Client: This site asks a binder to pair with the exposed backbone of a strand while covering greasy helical side chains bordered by charges. The target is an HTH LytTR-type domain-containing protein from Allomuricauda.

Target sequence: MTANNNIIVIPEGNRRHFFKSNEIDWIQADKYYVNVYSKKGRTLLRITLKKLMEILPSNFIRTNRSTLVNVNSIRMITKNKVNSTITLNNDMEISISNNYCKDLEELLFV

Starting binder: HNQPEEQVVDYRSPRDLRILMRRFRRLRRELEAAEARGDGSKRGRRRIQRLRNMLELLRLILIVMIAIAEEQARQQQ

In silico complex, binder last:
């Protein structure tokens, strides 16, 4: 019922962007920018995933080199012989890299 | 062989919730035991940190799955 809905402040140069925690579903890096995918749609920001990980609350996890996922937005996690994927509540599928999610896979798939 | 090997953890599954709750309790005991032994070696410290990271991740997942299970219970009235 109650999800943590704290305000997240993301700096971009002299500007600051405000999001509610539950508003953001996932984030994808693209070169020098990140795409923040939220209920508002896609917001393009000039910031690194590394800096974002310092700012974002602990419910955002890094799932591969280029992505962060909000744990609160996950519907299921699937493992097959080759790889693992996260399916979000909006049916988006995100690939999981073993390098970033070894513990997650080991934890969930004995 | 009757099907391709595919494993799923479904946040809406009460069975998966019970399985992960047992895993959480087991990992917590394992961490407590490791901390009590106080292994100061590099390998020991890495194992403790790994257990901490795994417990935190599982806690976050369980909070969500429990919220879903509570919602499911209300809808069945």
């Amino acid at each position: 019922m109650t999800a943590n809905n704290n305000i997240i402040v993301i700096p971009e140069g002299n500007r600051r962007h405000f999001f509610k925690s539950n508003e953001i579903d996932w984030i994808q890096a693209d070169k020098y920018y990140v795409n923040v995918y939220s209920k508002k749609g896609r917001t393009l920001l000039r910031i690194t995933l590394k800096k974002l990980m310092e700012i974002l609350p602990s419910n955002f996890i890094r799932t591969n080199r280029s992505t962060l996922v909000n744990v609160n937005s996950i519907r299921m996690i699937t493992k097959n012989k080759v790889n693992s994927t996260i399916t979000l509540n909006n049916d988006m599928e995100i690939s999981i890299s073993n390098n970033y999610c070894k513990d997650l896979e080991e934890l969930l798939f004995v | 062989h009757n099907q391709p090997e595919e494993q799923v953890v479904d946040y809406r599954s009460p069975r998966d919730l019970r399985i992960l709750m047992r895993r959480f309790r087991r990992l917590r005991r394992e961490l407590e035991a490791a901390e009590a032994r106080g292994d100061g070696s590099k390998r020991g410290r890495r194992r403790i940190q790994r257990l901490r990271n795994m417990l935190e991740l599982l806690r976050l997942i369980l909070i969500v799955m429990i919220a879903i299970a509570e919602e499911q219970a209300r809808q069945q009235q």

How do they meet?

Consultant: All structures and binding changes here are computed by a model that assesses predicted interfaces, and none is measured. The binder's strand hydrogen-bonds to the backbone of target Ile77 and Lys79, and the following loop to that of target Arg75. Its first helix touches target Leu108, while its second covers target Asp103, Leu104 and Leu107 and reaches Asn59 and Asn72.

Client: Take the binder mutant p.Gln7Asp/p.Val9Phe/p.Arg23Ile. On the strand, Gln7 pairs with target Lys79 and touches Phe109, while Val9 pairs with target Ile77 and rests against Leu108 and Phe109. Arg23, in the first helix, grazes target Leu107.

Consultant: This is predicted to be strongly deleterious, and no reliable pose emerges. Phenylalanine may crowd the strand, and aspartate is a poor strand former, but neither is tested alone.

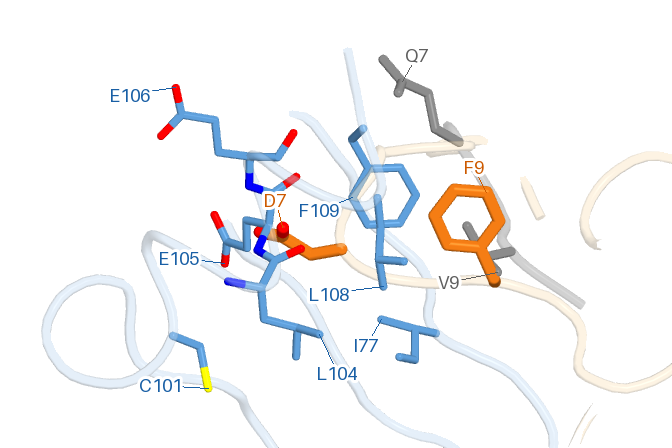
Binder p.Val9Phe/p.Gln7Asp is laid onto the starting pose near target Ile77, Leu108 and Phe109, with old side chains gray, new ones orange and target residues blue. Here and below, any dashes link polar atoms that lie close in one sampled model; the text counts only contacts that most of the models share.

Client: What about p.Gln7Asn/p.Leu60Ala? Gln7 lies against target Phe109, and Leu60, in the second helix, against target Asn59.

Consultant: The pair is predicted to weaken binding. Asn7 keeps the backbone bond but leans on target Lys79 instead of Phe109, and Ala60 only skims the surface. Binder Glu6 also leaves target Thr78. Shorter side chains probably cover less of the site.

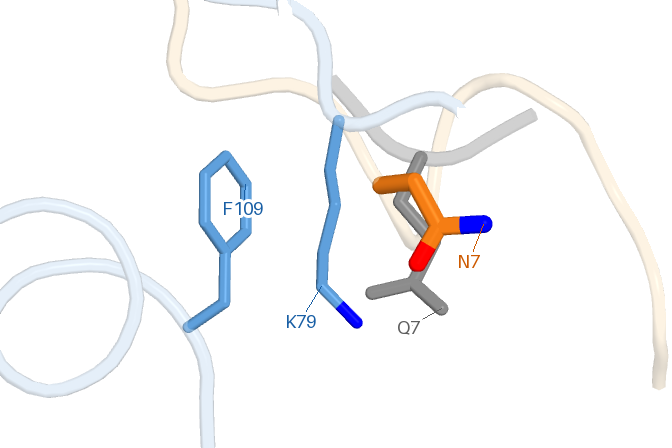
Binder p.Gln7Asn is shown with target Lys79 and Phe109.

Client: And p.Arg23Val/p.Val64Ser? Arg23 brushes target Leu107, and Val64, in the second helix, sits against target Asn72.

Consultant: The prediction is neutral. Val23 still brushes target Leu107, and Ser64 lightly touches target Val71 and Asn72. Neither original side chain seems essential in this design.

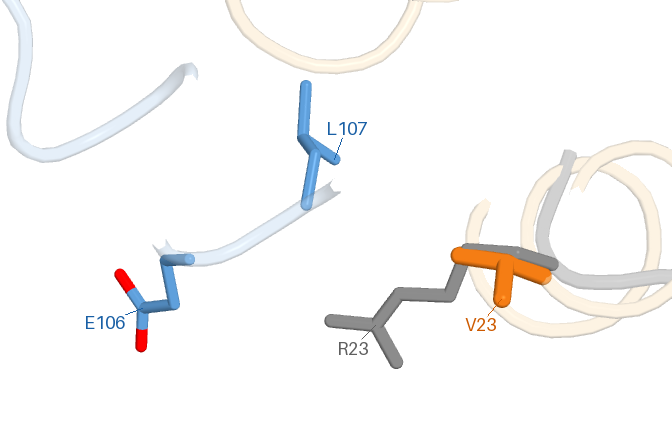
Binder p.Arg23Val appears beside target Glu106 and Leu107.

Client: Consider p.Leu20Val/p.Leu57Phe/p.Ala67Gly. Leu20, in the first helix, meets target Leu108. In the second, Leu57 meets target Leu104 and Ala67 has no steady partner.

Consultant: Binding is predicted to weaken sharply. Val20 hardly reaches target Leu108, and Phe57 trades target Leu104 for Ile61 and Leu107. New contacts form elsewhere, so lost coverage is an incomplete explanation. The ring may fit awkwardly, or glycine may loosen the helix.

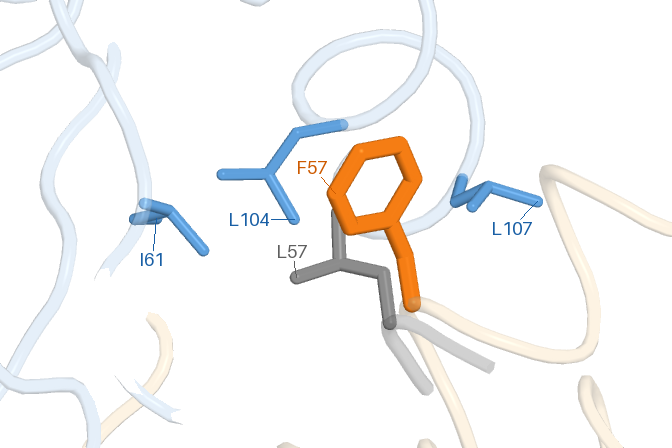
Binder p.Leu57Phe is drawn with target Ile61, Leu104 and Leu107.

Client: How does p.Arg50Tyr/p.Leu58Phe/p.Leu60Thr fare, all in the second helix? Arg50 forms salt bridges with target Asp103 and Glu106, Leu58 touches target Leu107, and Leu60 touches target Asn59.

Consultant: It is predicted to be deleterious. Tyr50 hydrogen-bonds to target Asp103, Phe58 keeps target Leu107, and Thr60 adds target Val71. Losing a positive charge beside the acidic pair is a plausible cost.

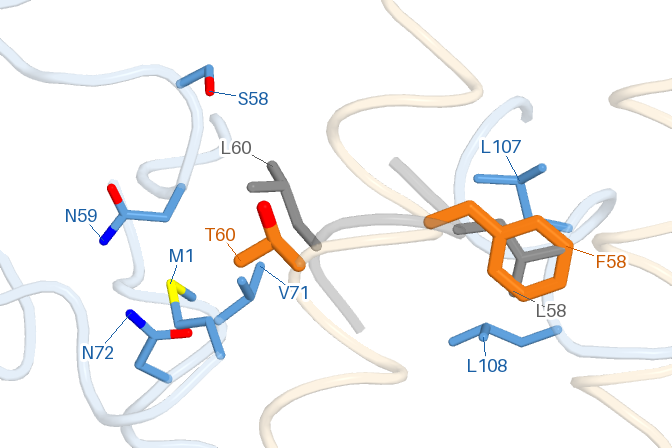
Binder p.Leu60Thr/p.Leu58Phe is shown with target Asn59, Val71 and Leu107.

Client: Now p.Gln7Arg/p.Leu20Met/p.Glu56Ile. Gln7 pairs with target Lys79, Leu20 contacts target Leu108, and Glu56, in the second helix, just reaches target Ser58.

Consultant: Weaker binding is predicted. Met20 keeps its partner, while Ile56 has none. Arg7 gains a hydrogen bond to the backbone of target Phe109 but brings its charge close to target Lys79, and that repulsion may outweigh the gain.

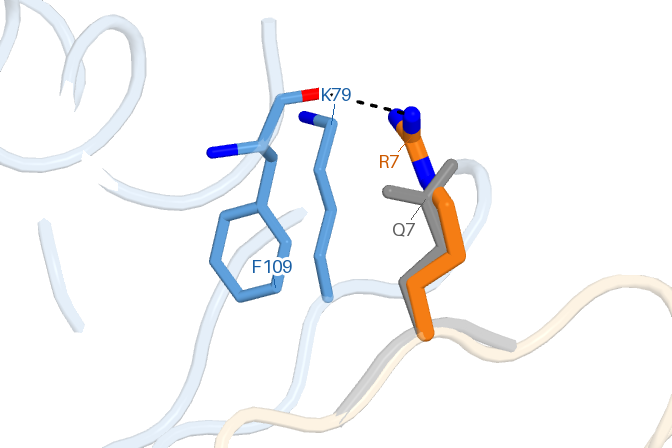
Binder p.Gln7Arg appears with target Lys79 and Phe109.

Client: What of p.Glu6Gln/p.Asp10Tyr/p.Glu56Leu? Glu6, just before the strand, rests on target Thr78. Asp10, on the strand, skims target Arg75 and Met76, and Glu56 skims target Ser58.

Consultant: These are predicted to be highly deleterious, leaving no trustworthy pose. The modest original contacts don't explain that. Removing acids from an arginine-rich binder might hurt its fold or its approach to the target's basic strand.

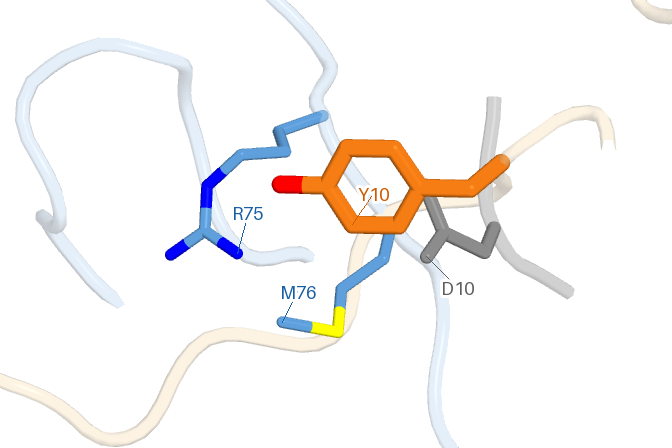
Binder p.Asp10Tyr is overlaid on the starting pose beside target Arg75 and Met76.

Client: Take p.Val9Met/p.Tyr11Phe. Val9 faces target Leu108 and Phe109. Tyr11, in the loop after the strand, lies against target Ile74 and Arg75 and bonds to the latter's backbone.

Consultant: This mutant is predicted to strengthen binding and becomes the running best. Met9 keeps valine's contacts, Phe11 adds target Ile77, and binder Val64 gains target Val71. Without its hydroxyl, the ring may settle better among nonpolar side chains, though the two mutations share the credit.

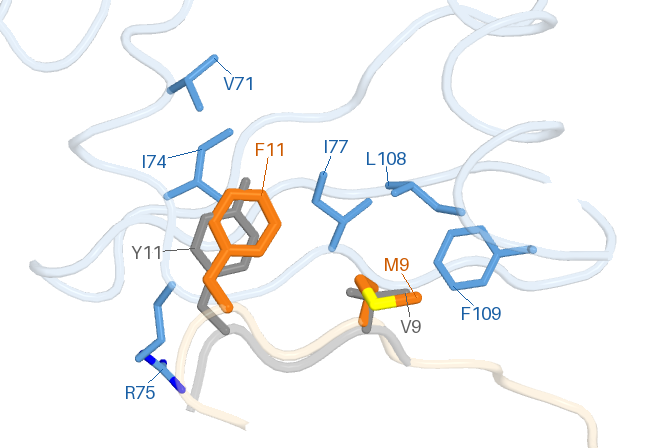
Binder p.Val9Met/p.Tyr11Phe is shown among target Ile74, Arg75, Ile77, Leu108 and Phe109.

Client: On that background, what about p.Glu6Arg/p.Leu58Arg? Glu6 touches target Thr78, and Leu58 target Leu107.

Consultant: The combination is predicted to be deleterious. Both contacts survive and Arg58 hydrogen-bonds to the backbone of target Val110, but binder Leu57 loses target Leu107. A charged group may be a poorer neighbor for that leucine.

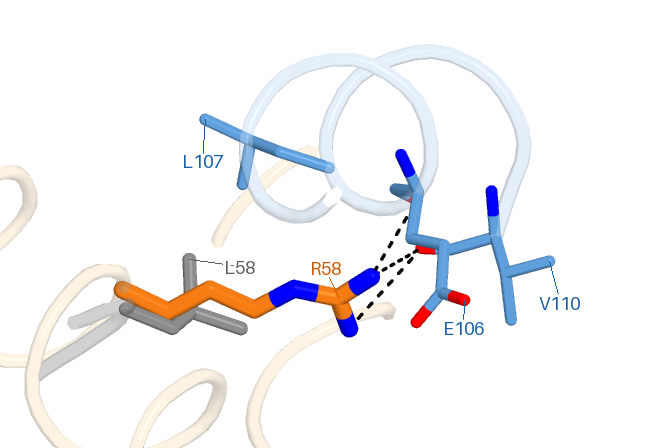
Binder p.Leu58Arg is drawn with target Glu106, Leu107 and Val110.

Client: And p.Glu5Gly/p.Met9Val/p.Leu60Pro? Glu5, in the opening loop, brushes target Lys79 through Lys81. Met9 meets target Leu108 and Phe109, and Leu60 now rests on target Ser58.

Consultant: Predicted binding is essentially unchanged, so the running best stands. Val9 holds the same partners as methionine, and Pro60 touches target Asn59. The second helix loses contacts with target Asp103, Leu104 and Glu106 but gains one with Val71, which may partly compensate.

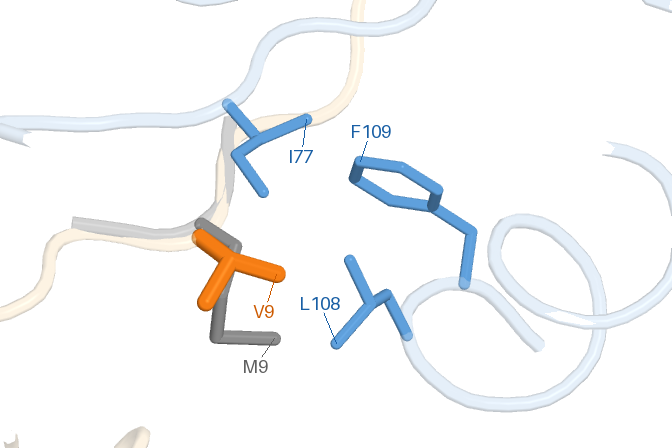
Binder p.Met9Val appears with target Ile77, Leu108 and Phe109.

Client: Consider p.Met9Val/p.Met54Lys/p.Val64Ala. Met9 has those same neighbors. Met54, in the second helix, lies across target Asp103, Glu106 and Leu107, and Val64 contacts target Val71 and Asn72.

Consultant: The set is predicted to be beneficial, and it is the new running best. Val9 and Ala64 preserve their positions' contacts. Lys54 lies along target Asp103 and Leu107 and forms a salt bridge with Glu106, while binder Ile63 gains target Met1. Lysine's greasy stem and charged tip plausibly suit this mixed patch, although its effect isn't isolated.

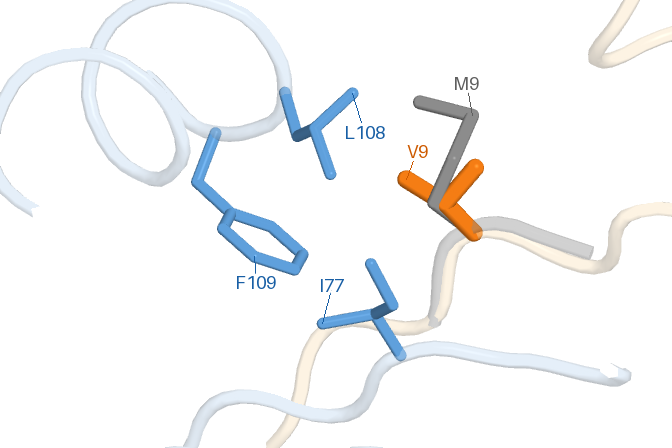
Binder p.Met9Val is shown beside target Ile77, Leu108 and Phe109.

Client: From there, p.Asp10Val/p.Ile61Met? Asp10 skims target Arg75 and Met76. Binder Ile61, in the second helix, lightly touches target Val71, Leu104 and Leu108.

Consultant: That is predicted to weaken binding, even though Met61 presses more closely on target Val71 and Leu104. Val10 remains peripheral, and binder Arg12 moves off target Arg75. The contacts give no clear cause, but the lost acid may have offset the nearby arginines.

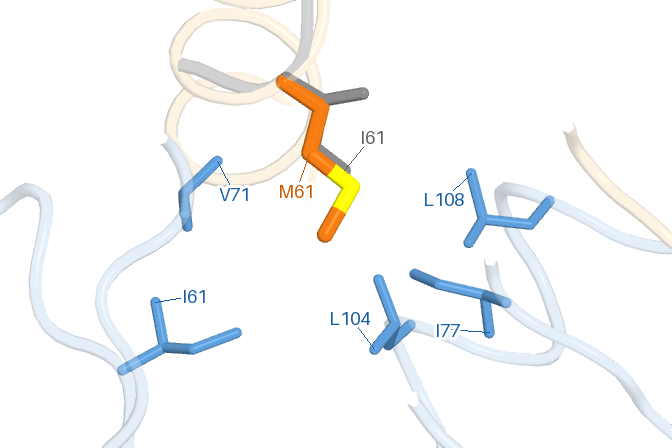
Binder p.Ile61Met is drawn with target Val71, Leu104 and Leu108.

Client: What about p.Arg12Trp/p.Arg23Trp/p.Leu58Val? Arg12, in the loop, lies against target Arg75 despite their like charges. Arg23 now hydrogen-bonds to the backbone of target Leu107 and Leu108, and Leu58 touches target Leu107.

Consultant: A large loss of binding is predicted, and the pose shifts. Trp12 and Val58 keep their partners, but Trp23 exchanges its hydrogen bonds for contact with target Val110. Binder Leu57 loses target Asp103 and Leu107. The bulky rings may unseat the helices.

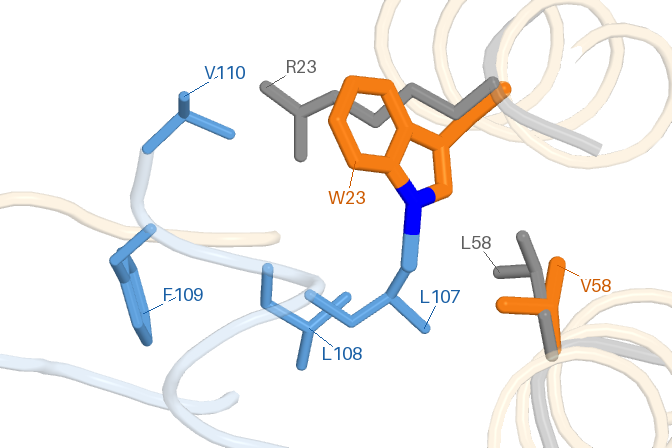
Binder p.Arg23Trp/p.Leu58Val appears with target Leu107, Leu108, Phe109 and Val110.

Client: And p.Arg15Ala/p.Asp39Ala? Neither Arg15, in the first helix, nor Asp39, in the loop between the helices, steadily touches the target.

Consultant: This is predicted to be neutral. The alanines also stay clear of the target, which probably explains it, although binder Ile63 loses target Met1.

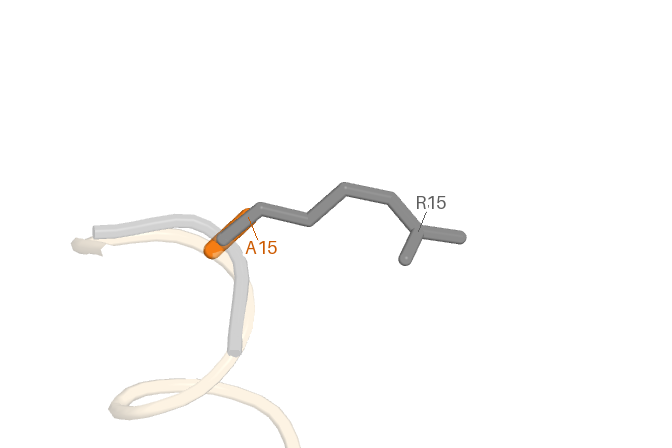
Binder p.Arg15Ala is shown with no target residue near enough to draw.

Client: How about p.Glu30Gln/p.Gln49Arg, one in each helix and both without steady target contacts?

Consultant: No real change in binding is predicted. Neither new side chain engages the target, so added positive charge seems tolerable here.

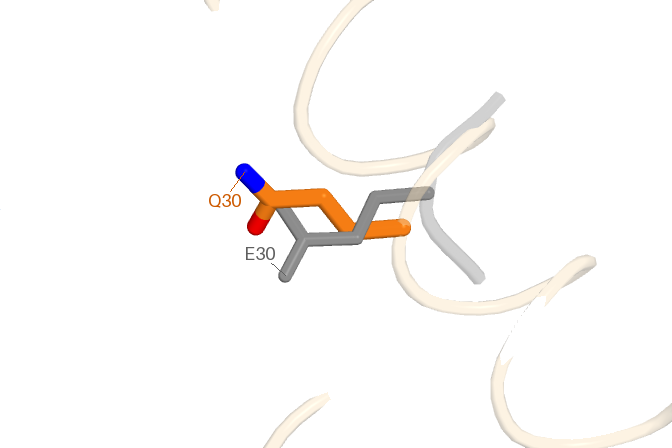
Binder p.Glu30Gln is shown with no target residue within drawing range.

Client: Take p.Val9Asn/p.Leu20Val/p.Ile68Tyr. Val9 and Leu20 both meet target Leu108, Val9 also meets target Phe109, and Ile68, in the second helix, grazes target Ile74.

Consultant: The outcome is predicted to be neutral, so none is kept. Asn9 retains the pairing with target Ile77 and adds a side-chain hydrogen bond to its backbone, while Val20 and Tyr68 lose touch. Binder Gln7 stops pairing with target Lys79, but binder Val8 and Phe11 now cover target Leu108, apparently making up the difference.

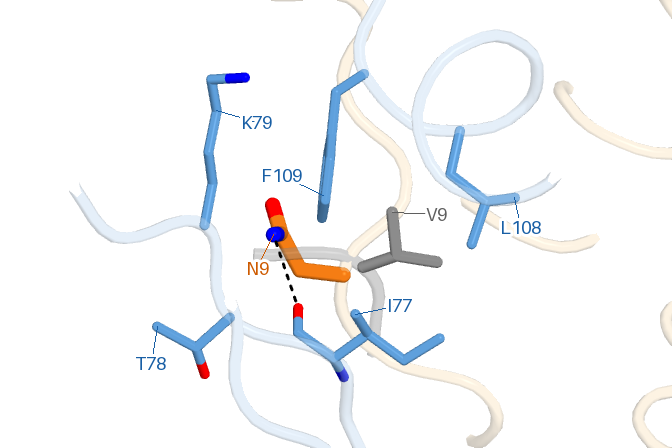
Binder p.Val9Asn is drawn with target Ile77, Lys79, Leu108 and Phe109.

Client: What of p.Val8Tyr/p.Val9Tyr/p.Ile61Ser? On the strand, Val8 rests on target Met76 and Val9 on target Leu108 and Phe109. Binder Ile61 skims target Val71, Leu104 and Leu108.

Consultant: The mutant is predicted to weaken binding greatly. Tyr8 adds target Thr78, Tyr9 hydrogen-bonds to the backbone of target Leu108, and Ser61 makes only faint contact. Binder Lys54 and Leu57 both lose target Leu107. Large rings may pry the helix away, or serine may leave a nonpolar gap.

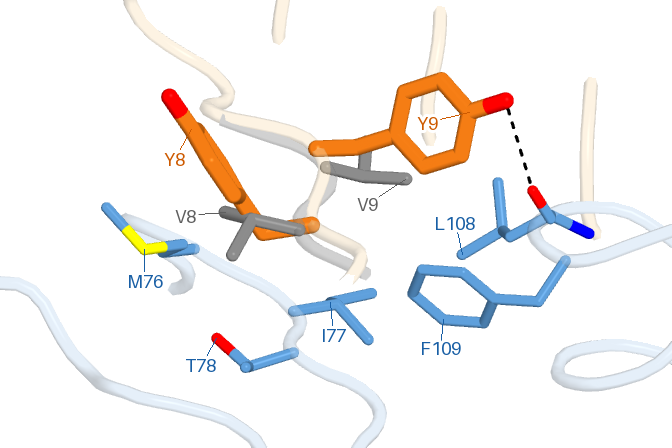
Binder p.Val9Tyr/p.Val8Tyr appears with target Met76, Ile77, Thr78, Leu108 and Phe109.

Client: Which design comes out best overall?

Consultant: The one carrying p.Tyr11Phe/p.Met54Lys/p.Val64Ala, with valine restored at position 9. Its modelled interface is confident, and it is predicted to bind more strongly than the start.

Final binder: HNQPEEQVVDFRSPRDLRILMRRFRRLRRELEAAEARGDGSKRGRRRIQRLRNKLELLRLILIAMIAIAEEQARQQQ

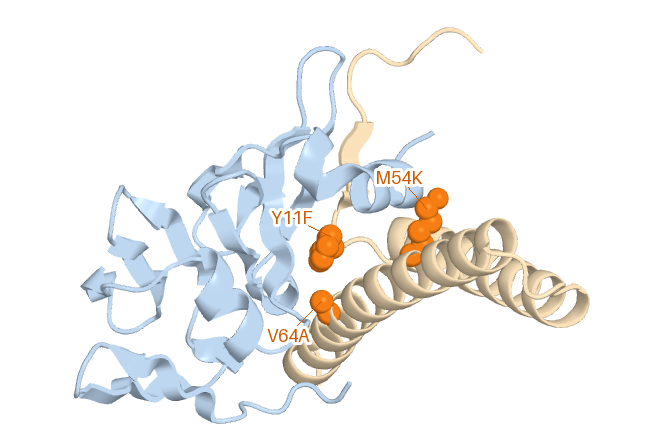
The final complex shows the target in pale blue, the binder in pale orange and the side chains changed from the start as orange spheres.

Client: So what does this target want?

Consultant: The predictions favor backbone pairing of binder positions 7, 9 and 11 with target Lys79, Ile77 and Arg75. They favor glutamine at 7, valine or methionine at 9, and phenylalanine at 11. Asparagine at 9 is tolerated in a rearranged interface.

On the helices, they favor leucines at 57 and 58 over target Leu104 and Leu107, lysine at 54 beside target Glu106, and arginine at 23 bonding to the target backbone. Alanine suffices at 64, and binder Ile61 is worth keeping.

They disfavor aromatic rings at 9, arginine at 7 beside target Lys79, removal of the acids at 6 and 10, and changes that pull binder Leu57 off target Leu107. Because every mutation comes with others, these single-position preferences remain inferences.